Student: The target is an aldolase/citrate lyase family protein from Micrococcales.

Target sequence: MAFCPADRPERYGKAAERADVVILDLEDAVAQDAKHQARQWVGESALDPARTLVRVNAADSPHFAEDLAMVRTSGYTKVMLPKAEDPRVLAELEGLRVYALIETARG

Starting nanobody, numbered sequentially along the chain: QVQLQESGGGLVQAGGSLRLSCAASGNIRLIELMGWYRQAPGKEREFVAAINISGNTNYADSVKGRFTISRDNAKNTVYLQMNSLKPEDTAVYYCASGGFLYWGQGTQVTVSS

Predicted complex (target, then binder):
Amino acid sequence: MAFCPADRPERYGKAAERADVVILDLEDAVAQDAKHQARQWVGESALDPARTLVRVNAADSPHFAEDLAMVRTSGYTKVMLPKAEDPRVLAELEGLRVYALIETARG
Amino acid sequence: QVQLQESGGGLVQAGGSLRLSCAASGNIRLIELMGWYRQAPGKEREFVAAINISGNTNYADSVKGRFTISRDNAKNTVYLQMNSLKPEDTAVYYCASGGFLYWGQGTQVTVSS
């Protein structure tokens, strides 16, 4: 499993070649002013959806709605959601597979 | 699937210019993010430049100001204009797409002093 900063699209292919699962990270690894451009790169990247997760910003972030909209048009179906405690947020993610692998991402 | 065909490589003297082309066909989703990598003998393949379907670009520091990536979406073709070439730019240049999982066969660029 490999985390890849979403604002480094040049790293996506190498991460996918070297790990069984890639996490394209729009949250912790990407500065606030870079999240818009990084979102565009993720949406256009076309890695294998079966082996790719997108880590979106938390539901209380101003970036959450745009992250989710991008995922729904991207072909990706698997998201990692920070602070996934509110069932109402999980309802917004209907049709997506939601993961909470925080220890794996940090270890 | 995607097919990538590079062209435009060759031998050029230092300070010269070359323009590489990469014609892409196949699954449209796999050609929205495209770019160039290069590999010199005995070195790891390294990133050169990327462009997305909206025209946004990203460059490696070593080529900024000298290389320009562009695309013609009607032809599904990406170009790399390489100016002020140096001997250290000598490498096989690969076109890549689909989050850079798919690669062409490469085109040789040789810059002599």
């Amino acid at each position: 499993m490999a985390f890849c900063p979403a604002d480094r699209p040049e790293r996506y292919g190498k991460a996918a070649e070297r790990a069984d699962v890639v996490i394209l990270d729009l949250e912790d690894a990407v500065a606030q002013d870079a999240k818009h451009q990084a979102r565009q790169w993720v949406g256009e990247s076309a890695l294998d959806p079966a082996r790719t997760l997108v880590r979106v910003n938390a539901a209380d972030s101003p970036h959450f709605a745009e992250d989710l909209a991008m995922v729904r048009t991207s072909g990706y179906t698997k998201v990692m959601l920070p602070k996934a405690e509110d069932p109402r947020v999980l309802a917004e993610l209907e049709g997506l597979r939601v993961y909470a692998l925080i220890e794996t991402a940090r270890g | 699937q995607v097919q990538l065909q590079e062209s435009g490589g060759g031998l050029v003297q230092a300070g010269g210019s070359l323009r590489l082309s990469c014609a892409a066909s196949g699954n449209i989703r796999l050609i929205e993010l495209m770019g160039w990598y290069r590999q010199a003998p005995g070195k790891e393949r390294e990133f050169v430049a990327a462009i997305n379907i909206s025209g946004n670009t990203n460059y490696a520091d070593s080529v900024k100001g000298r290389f320009t990536i562009s695309r013609d979406n009607a032809k599904n073709t990406v170009y790399l204009q390489m100016n002020s070439l140096k001997p250290e730019d000598t490498a096989v240049y690969y076109c890549a797409s689909g989050g850079f999982l798919y690669w062409g066969q490469g085109t040789q660029v040789t810059v002599s002093s």

Tutor: All structures and binding effects here are computed predictions, not measurements.

Student: The first variant makes R29Y, L30Q and N56S in the binder. R29 rests on target S74, L30 grazes A46, and N56 hydrogen-bonds to Q37 and Q40. What happens?

Tutor: Computed binding goes down, so the starting design stays. No reliable pose emerges. Serine may be too short for N56's hydrogen bonds, but any of the three substitutions could be responsible.

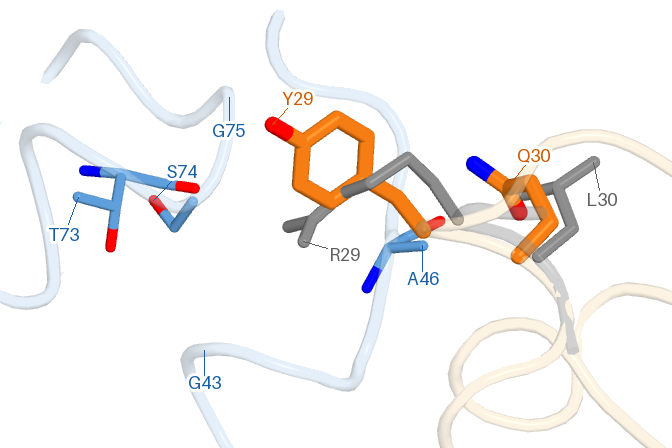
R29Y and L30Q overlaid on the earlier pose near target A46 and S74, with old side chains gray, new ones orange and target residues blue. Throughout, dashed lines are the polar contacts of just the one model drawn; only those that persist from model to model count as bonds in the text.

Student: What about L101R? Binder L101, in CDR3, lies against target G13, A16 and L47.

Tutor: It lowers computed binding, and the complex cannot be placed with confidence. That nonpolar patch probably offers little to compensate for burying a charge.

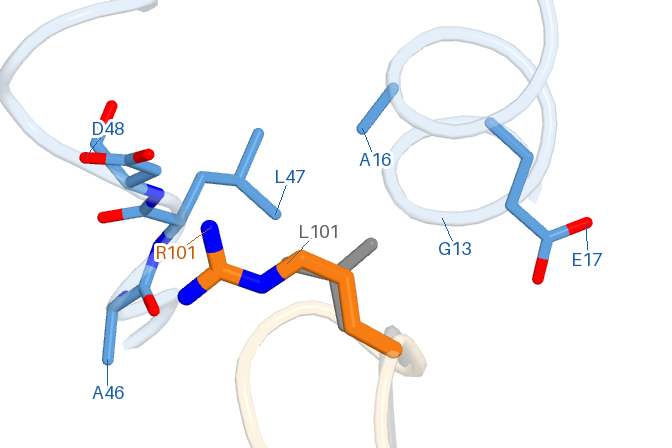
L101R overlaid on the earlier pose near target G13, A16 and L47.

Student: Suppose L101R comes with E32N and N58H. Binder E32 touches target E44, while N58 hydrogen-bonds to E10 and touches W41.

Tutor: Computed binding falls again, with no dependable structure. L101R is unfavorable alone, so this says little about the other two.

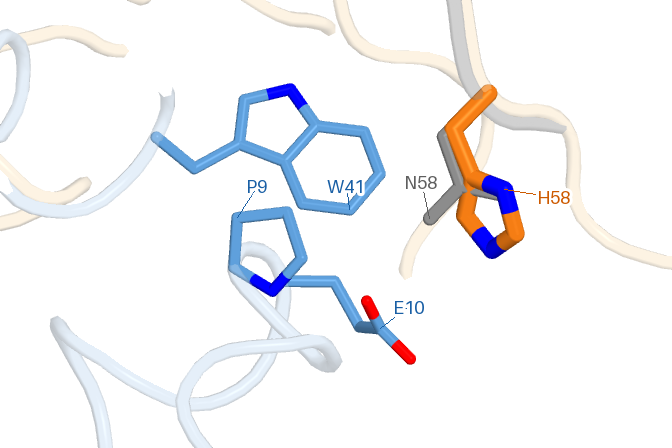
N58H overlaid on the earlier pose near target P9, E10 and W41.

Student: And N58M alone, replacing that CDR2 contact with target E10 and W41?

Tutor: Computed binding goes up, making this the best design so far. M58 packs against target P9, and binder L33 and I53 gain contacts with target Y12 and E44, respectively. The added packing seems to outweigh the lost polar contacts, which include binder N52's hydrogen bond to target E44 and a salt bridge from the binder's own E44 to target K14.

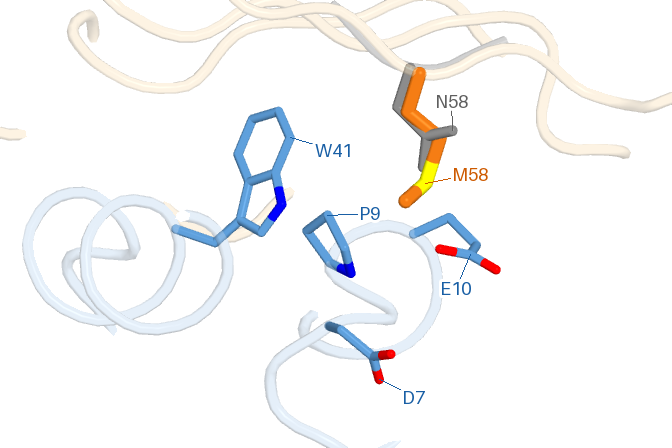
N58M beside target P9, E10 and W41.

Student: Building on N58M, what does E32R do? That CDR1 glutamate sits against target E44.

Tutor: It raises computed binding and is kept. R32 still touches E44 and adds a hydrogen bond to the backbone of target G43. Binder G98 gains a backbone hydrogen bond with target A46, though a few contacts elsewhere disappear. Replacing a negative charge with a positive one beside E44 plausibly relieves repulsion.

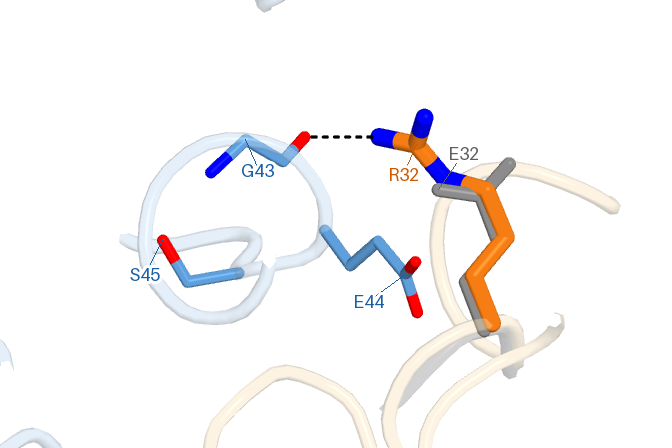
E32R beside target G43, E44 and S45.

Student: Next come M58R and G99F. Binder M58 touches target P9, and G99 shares a backbone hydrogen bond with target G13.

Tutor: Computed binding drops sharply, leaving no trustworthy pose. Glycine lets two backbones approach closely, and a phenyl ring may obstruct that, although this pair cannot separate the substitutions.

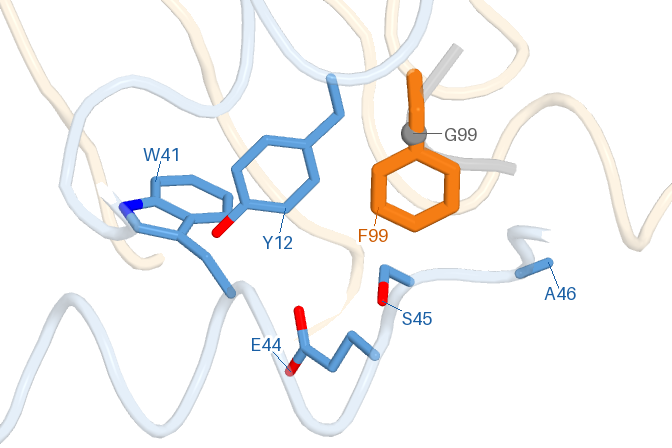
G99F near target Y12, W41, E44 and S45.

Student: What if L33V joins M58R and G99F? Binder L33 rests on target W41 and E44.

Tutor: Again computed binding is far lower. V33 keeps only W41, R58 forms a salt bridge with target E10 but approaches positive R8, and F99 touches target P9, Y12, W41, E44 and S45 while keeping its G13 bond. However, binder R32, N52 and G98 lose hydrogen bonds. Making room for the ring may cost more than its contacts return.

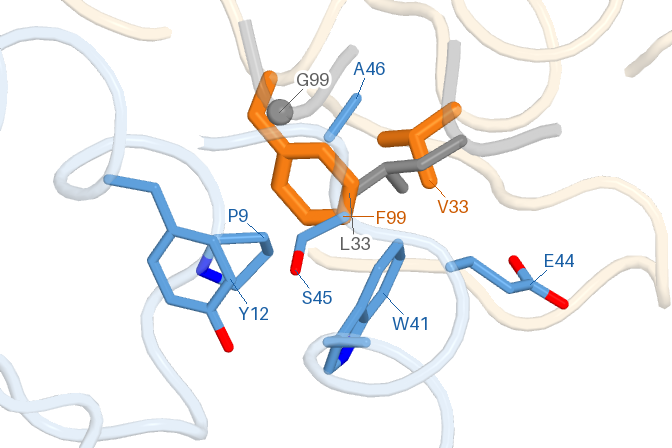
G99F and L33V among target P9, Y12, W41 and E44.

Student: How about G98D? Binder G98 has that backbone bond with target A46.

Tutor: Computed binding goes down a long way. The nanobody takes a different pose, where D98 has no stable partner. The original fit probably needs glycine's small size or flexibility.

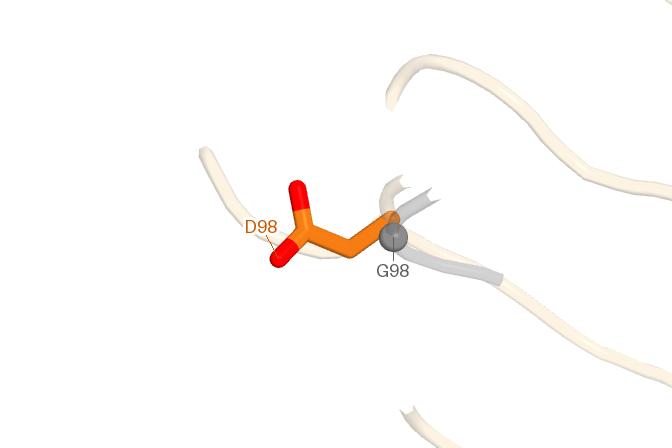
G98D, with the old binder overlaid on the new pose.

Student: And G99F by itself, at the glycine bonded to target G13?

Tutor: That alone causes a large fall in computed binding. There is no reliable pose to inspect, but it could account for the losses in both earlier variants containing M58R.

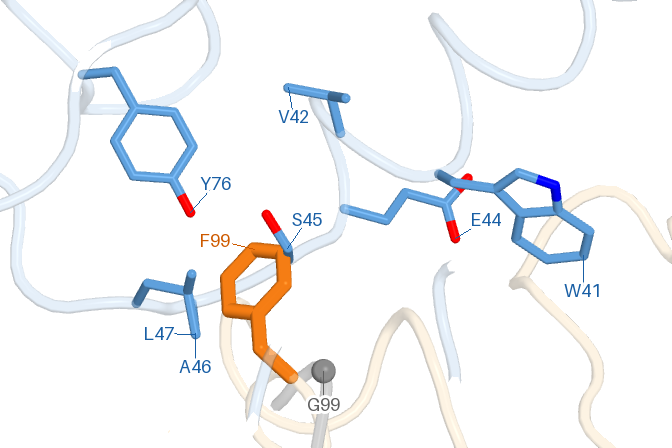
G99F overlaid on the earlier pose near target W41, S45 and A46.

Student: Now G99F is paired with L101R. Both original binder residues contact target G13, and L101 also touches L47.

Tutor: Computed binding decreases. In a different pose, F99 lies against target R88 and A91, while R101 finds no lasting contact. The altered CDR3 apparently no longer suits its original site.

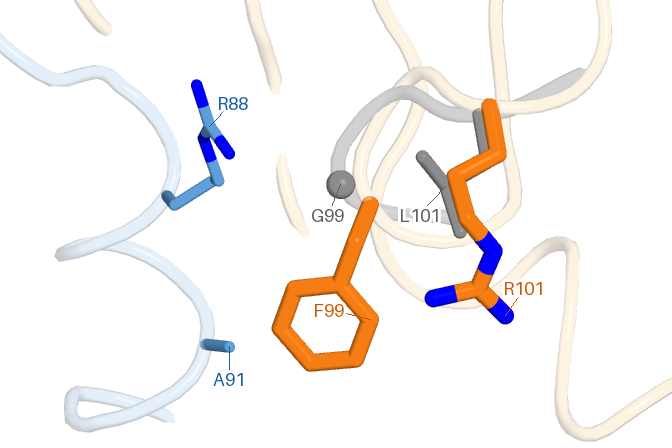
G99F and L101R with target R88 and A91, the old binder overlaid on the new pose.

Student: The best design so far still carries N58M and E32R. What about R32K with L101I? R32 contacts target G43 and E44, and L101 contacts G13 and L47.

Tutor: Computed binding rises, and both are carried forward. K32 stays against E44 without the G43 bond, and I101 touches only L47. Positive charge and hydrophobic character are preserved, but the contacts do not explain the gain.

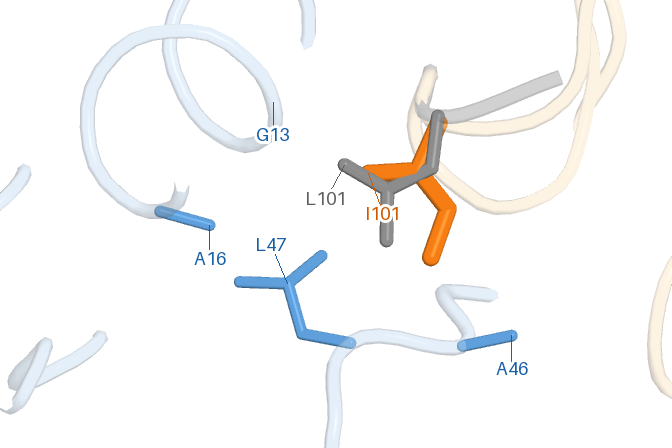
L101I beside target G13, A16 and L47.

Student: On this new background, how does G99F fare at the backbone contact with target G13?

Tutor: Computed binding falls steeply. The pose changes, again putting F99 against target R88 and A91. The preference for glycine seems to persist with either leucine or isoleucine at binder position 101.

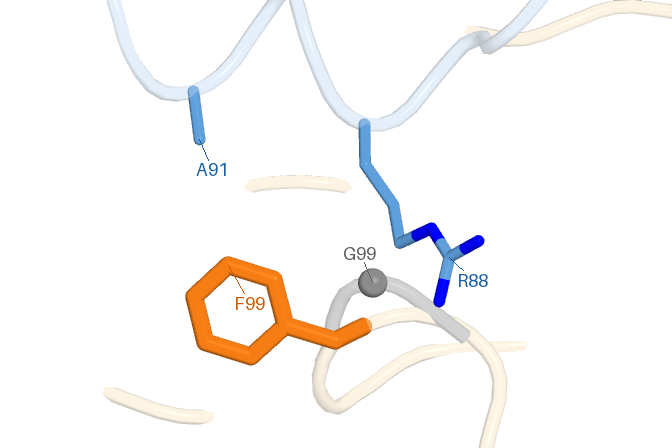
G99F with target R88 and A91, the old binder overlaid on the new pose.

Student: Consider R29L, K32R and F100I. Binder R29 brushes target E44 and A46, K32 touches E44, and F100 lies on P9 and E10.

Tutor: There is a large drop in computed binding, and the pose is uncertain. Arginine has already been favorable at 32, so suspicion falls on the others. Aromatic rings pack well against proline, making F100I a plausible but unisolated cause.

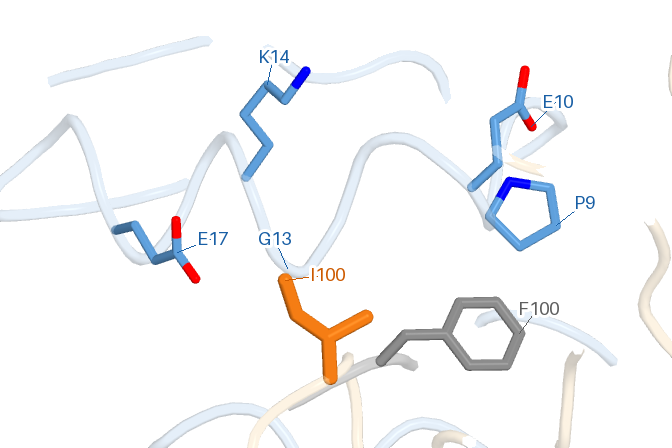
F100I overlaid on the earlier pose near target P9, E10 and G13.

Student: What of I31L, N52P and M58G? Binder I31 has no consistent contact, N52 hydrogen-bonds to target Q40 and touches W41 and E44, and M58 rests on P9.

Tutor: Together they reduce computed binding. L31 still has no stable partner, P52 and G58 only skim the target, and binder G99 loses its G13 bond. Proline lacks asparagine's amide and glycine has no side chain to pack, so CDR2 probably loses its grip.

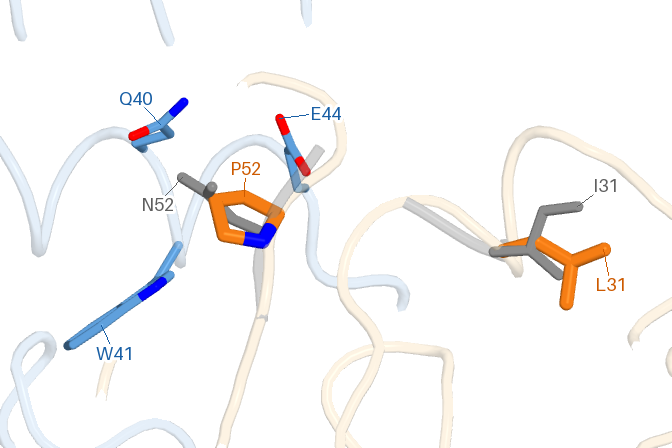
N52P and I31L with target Q40, W41 and E44.

Student: And I31L with K32N and M58D, changing the residues against target E44 and P9?

Tutor: Computed binding goes far down, without a credible pose. Charge is a likely reason: the binder loses a positive group near target E44 and gains a negative one near D7 and E10.

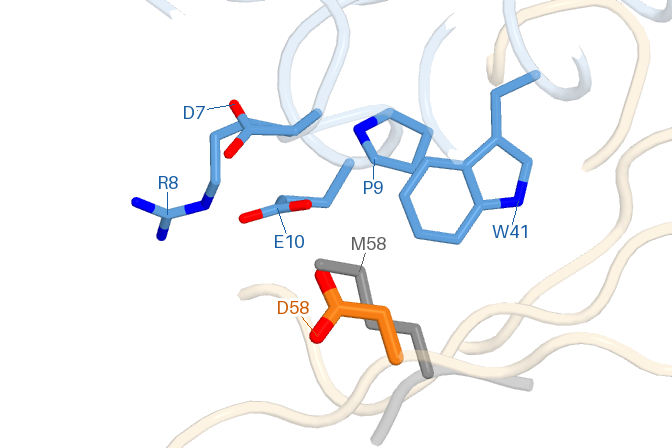
M58D near target D7, R8, P9 and E10.

Student: Next are N52L and M58R, replacing the hydrogen bond partner of target Q40 and the methionine on P9.

Tutor: Computed binding declines steeply. L52 touches target Q40, W41 and E44 but makes no hydrogen bond, and binder L33 and I53 lose their hold on E44. R58 forms a salt bridge with target E10, close to R8. Disrupted bonding around Q40 and E44 may outweigh anything arginine adds.

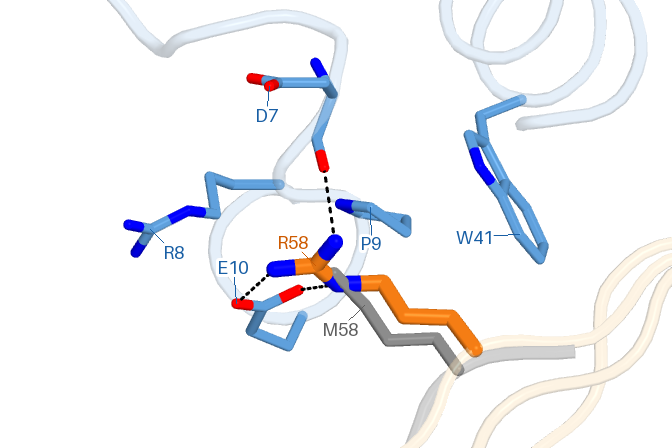
M58R among target D7, R8, P9, E10 and W41.

Student: What about I53Y, N56I and M58R? Binder I53 touches target E44 and bonds to it through its backbone, N56 hydrogen-bonds to Q40, and M58 sits on P9.

Tutor: Computed binding goes up, and this becomes the best design so far. Y53 keeps the backbone bond, I56 packs against target Q37 and W41, and binder A50 also reaches W41. R58 lies along target R8, P9, E10 and W41, forming a salt bridge with E10 despite R8's like charge. Covering W41 while retaining N52 may explain the gain, though no single substitution can take the credit.

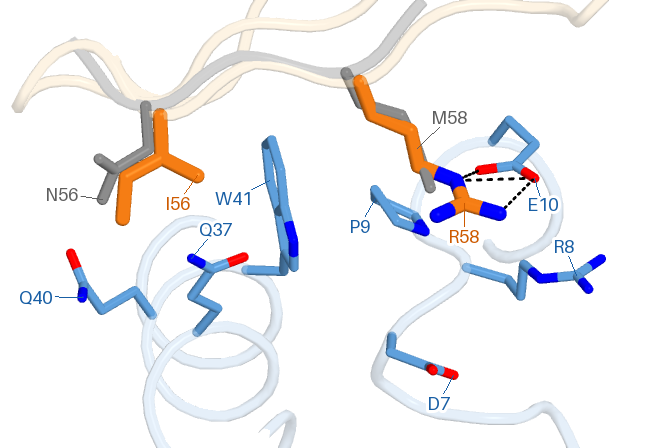
M58R and N56I among target R8, P9, E10, Q37 and W41.

Student: From there, what does K32R do to the contact with target E44?

Tutor: Computed binding is essentially unchanged, so lysine stays. R32 touches E44 too, suggesting that either positive residue serves. This also hints that L101I drove the earlier gain with R32K, although the background differs.

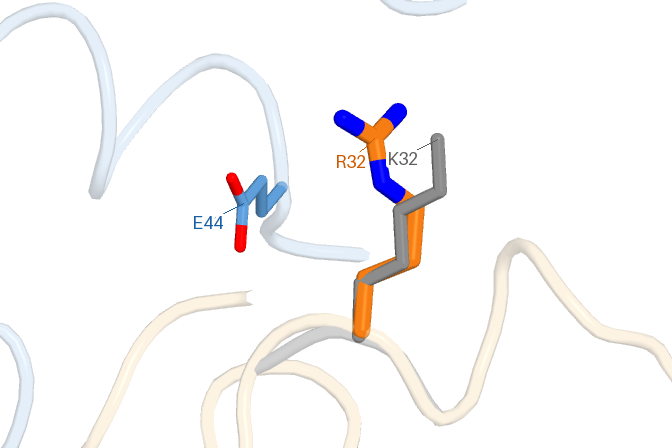
K32R beside target E44.

Student: Which design is best overall?

Tutor: The one carrying E32K, I53Y, N56I, N58R and L101I relative to the start. Its computed binding is far higher, and its interface is confidently predicted.

Final sequence: QVQLQESGGGLVQAGGSLRLSCAASGNIRLIKLMGWYRQAPGKEREFVAAINYSGITRYADSVKGRFTISRDNAKNTVYLQMNSLKPEDTAVYYCASGGFIYWGQGTQVTVSS

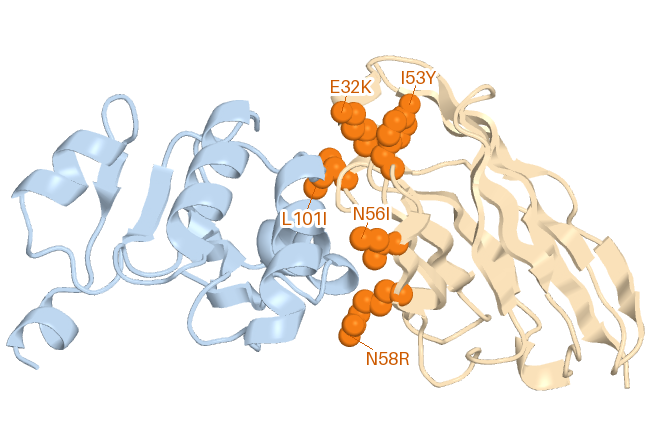
The final complex, with the target pale blue, the binder pale orange and side chains that differ from the start as orange spheres.

Student: So what does this target want from a binder?

Tutor: The predictions favor covering two largely helical stretches of the target, around P9 to G13 and Q37 to L47. In the binder's CDR1, they favor lysine or arginine at 32 beside target E44, with L33 resting on W41. In CDR2, they favor keeping N52 to hydrogen-bond with target Q40 and E44, along with the combination of Y53, a hydrophobic I56 over W41, and a long R58 that packs along P9 and pairs with E10. Binder framework residues Y37 and F47 also contact E10.

In CDR3, they favor glycines at 98 and 99 for backbone bonds to target A46 and G13, probably an aromatic residue at 100 against P9, and an aliphatic one at 101 against L47. They disfavor aspartate at 98, phenylalanine at 99 and arginine at 101 and, less certainly, an acid at 58 or the loss of the amide at 52. Extra packing appears to help most when those CDR3 backbone bonds and the polar contact with target Q40 survive.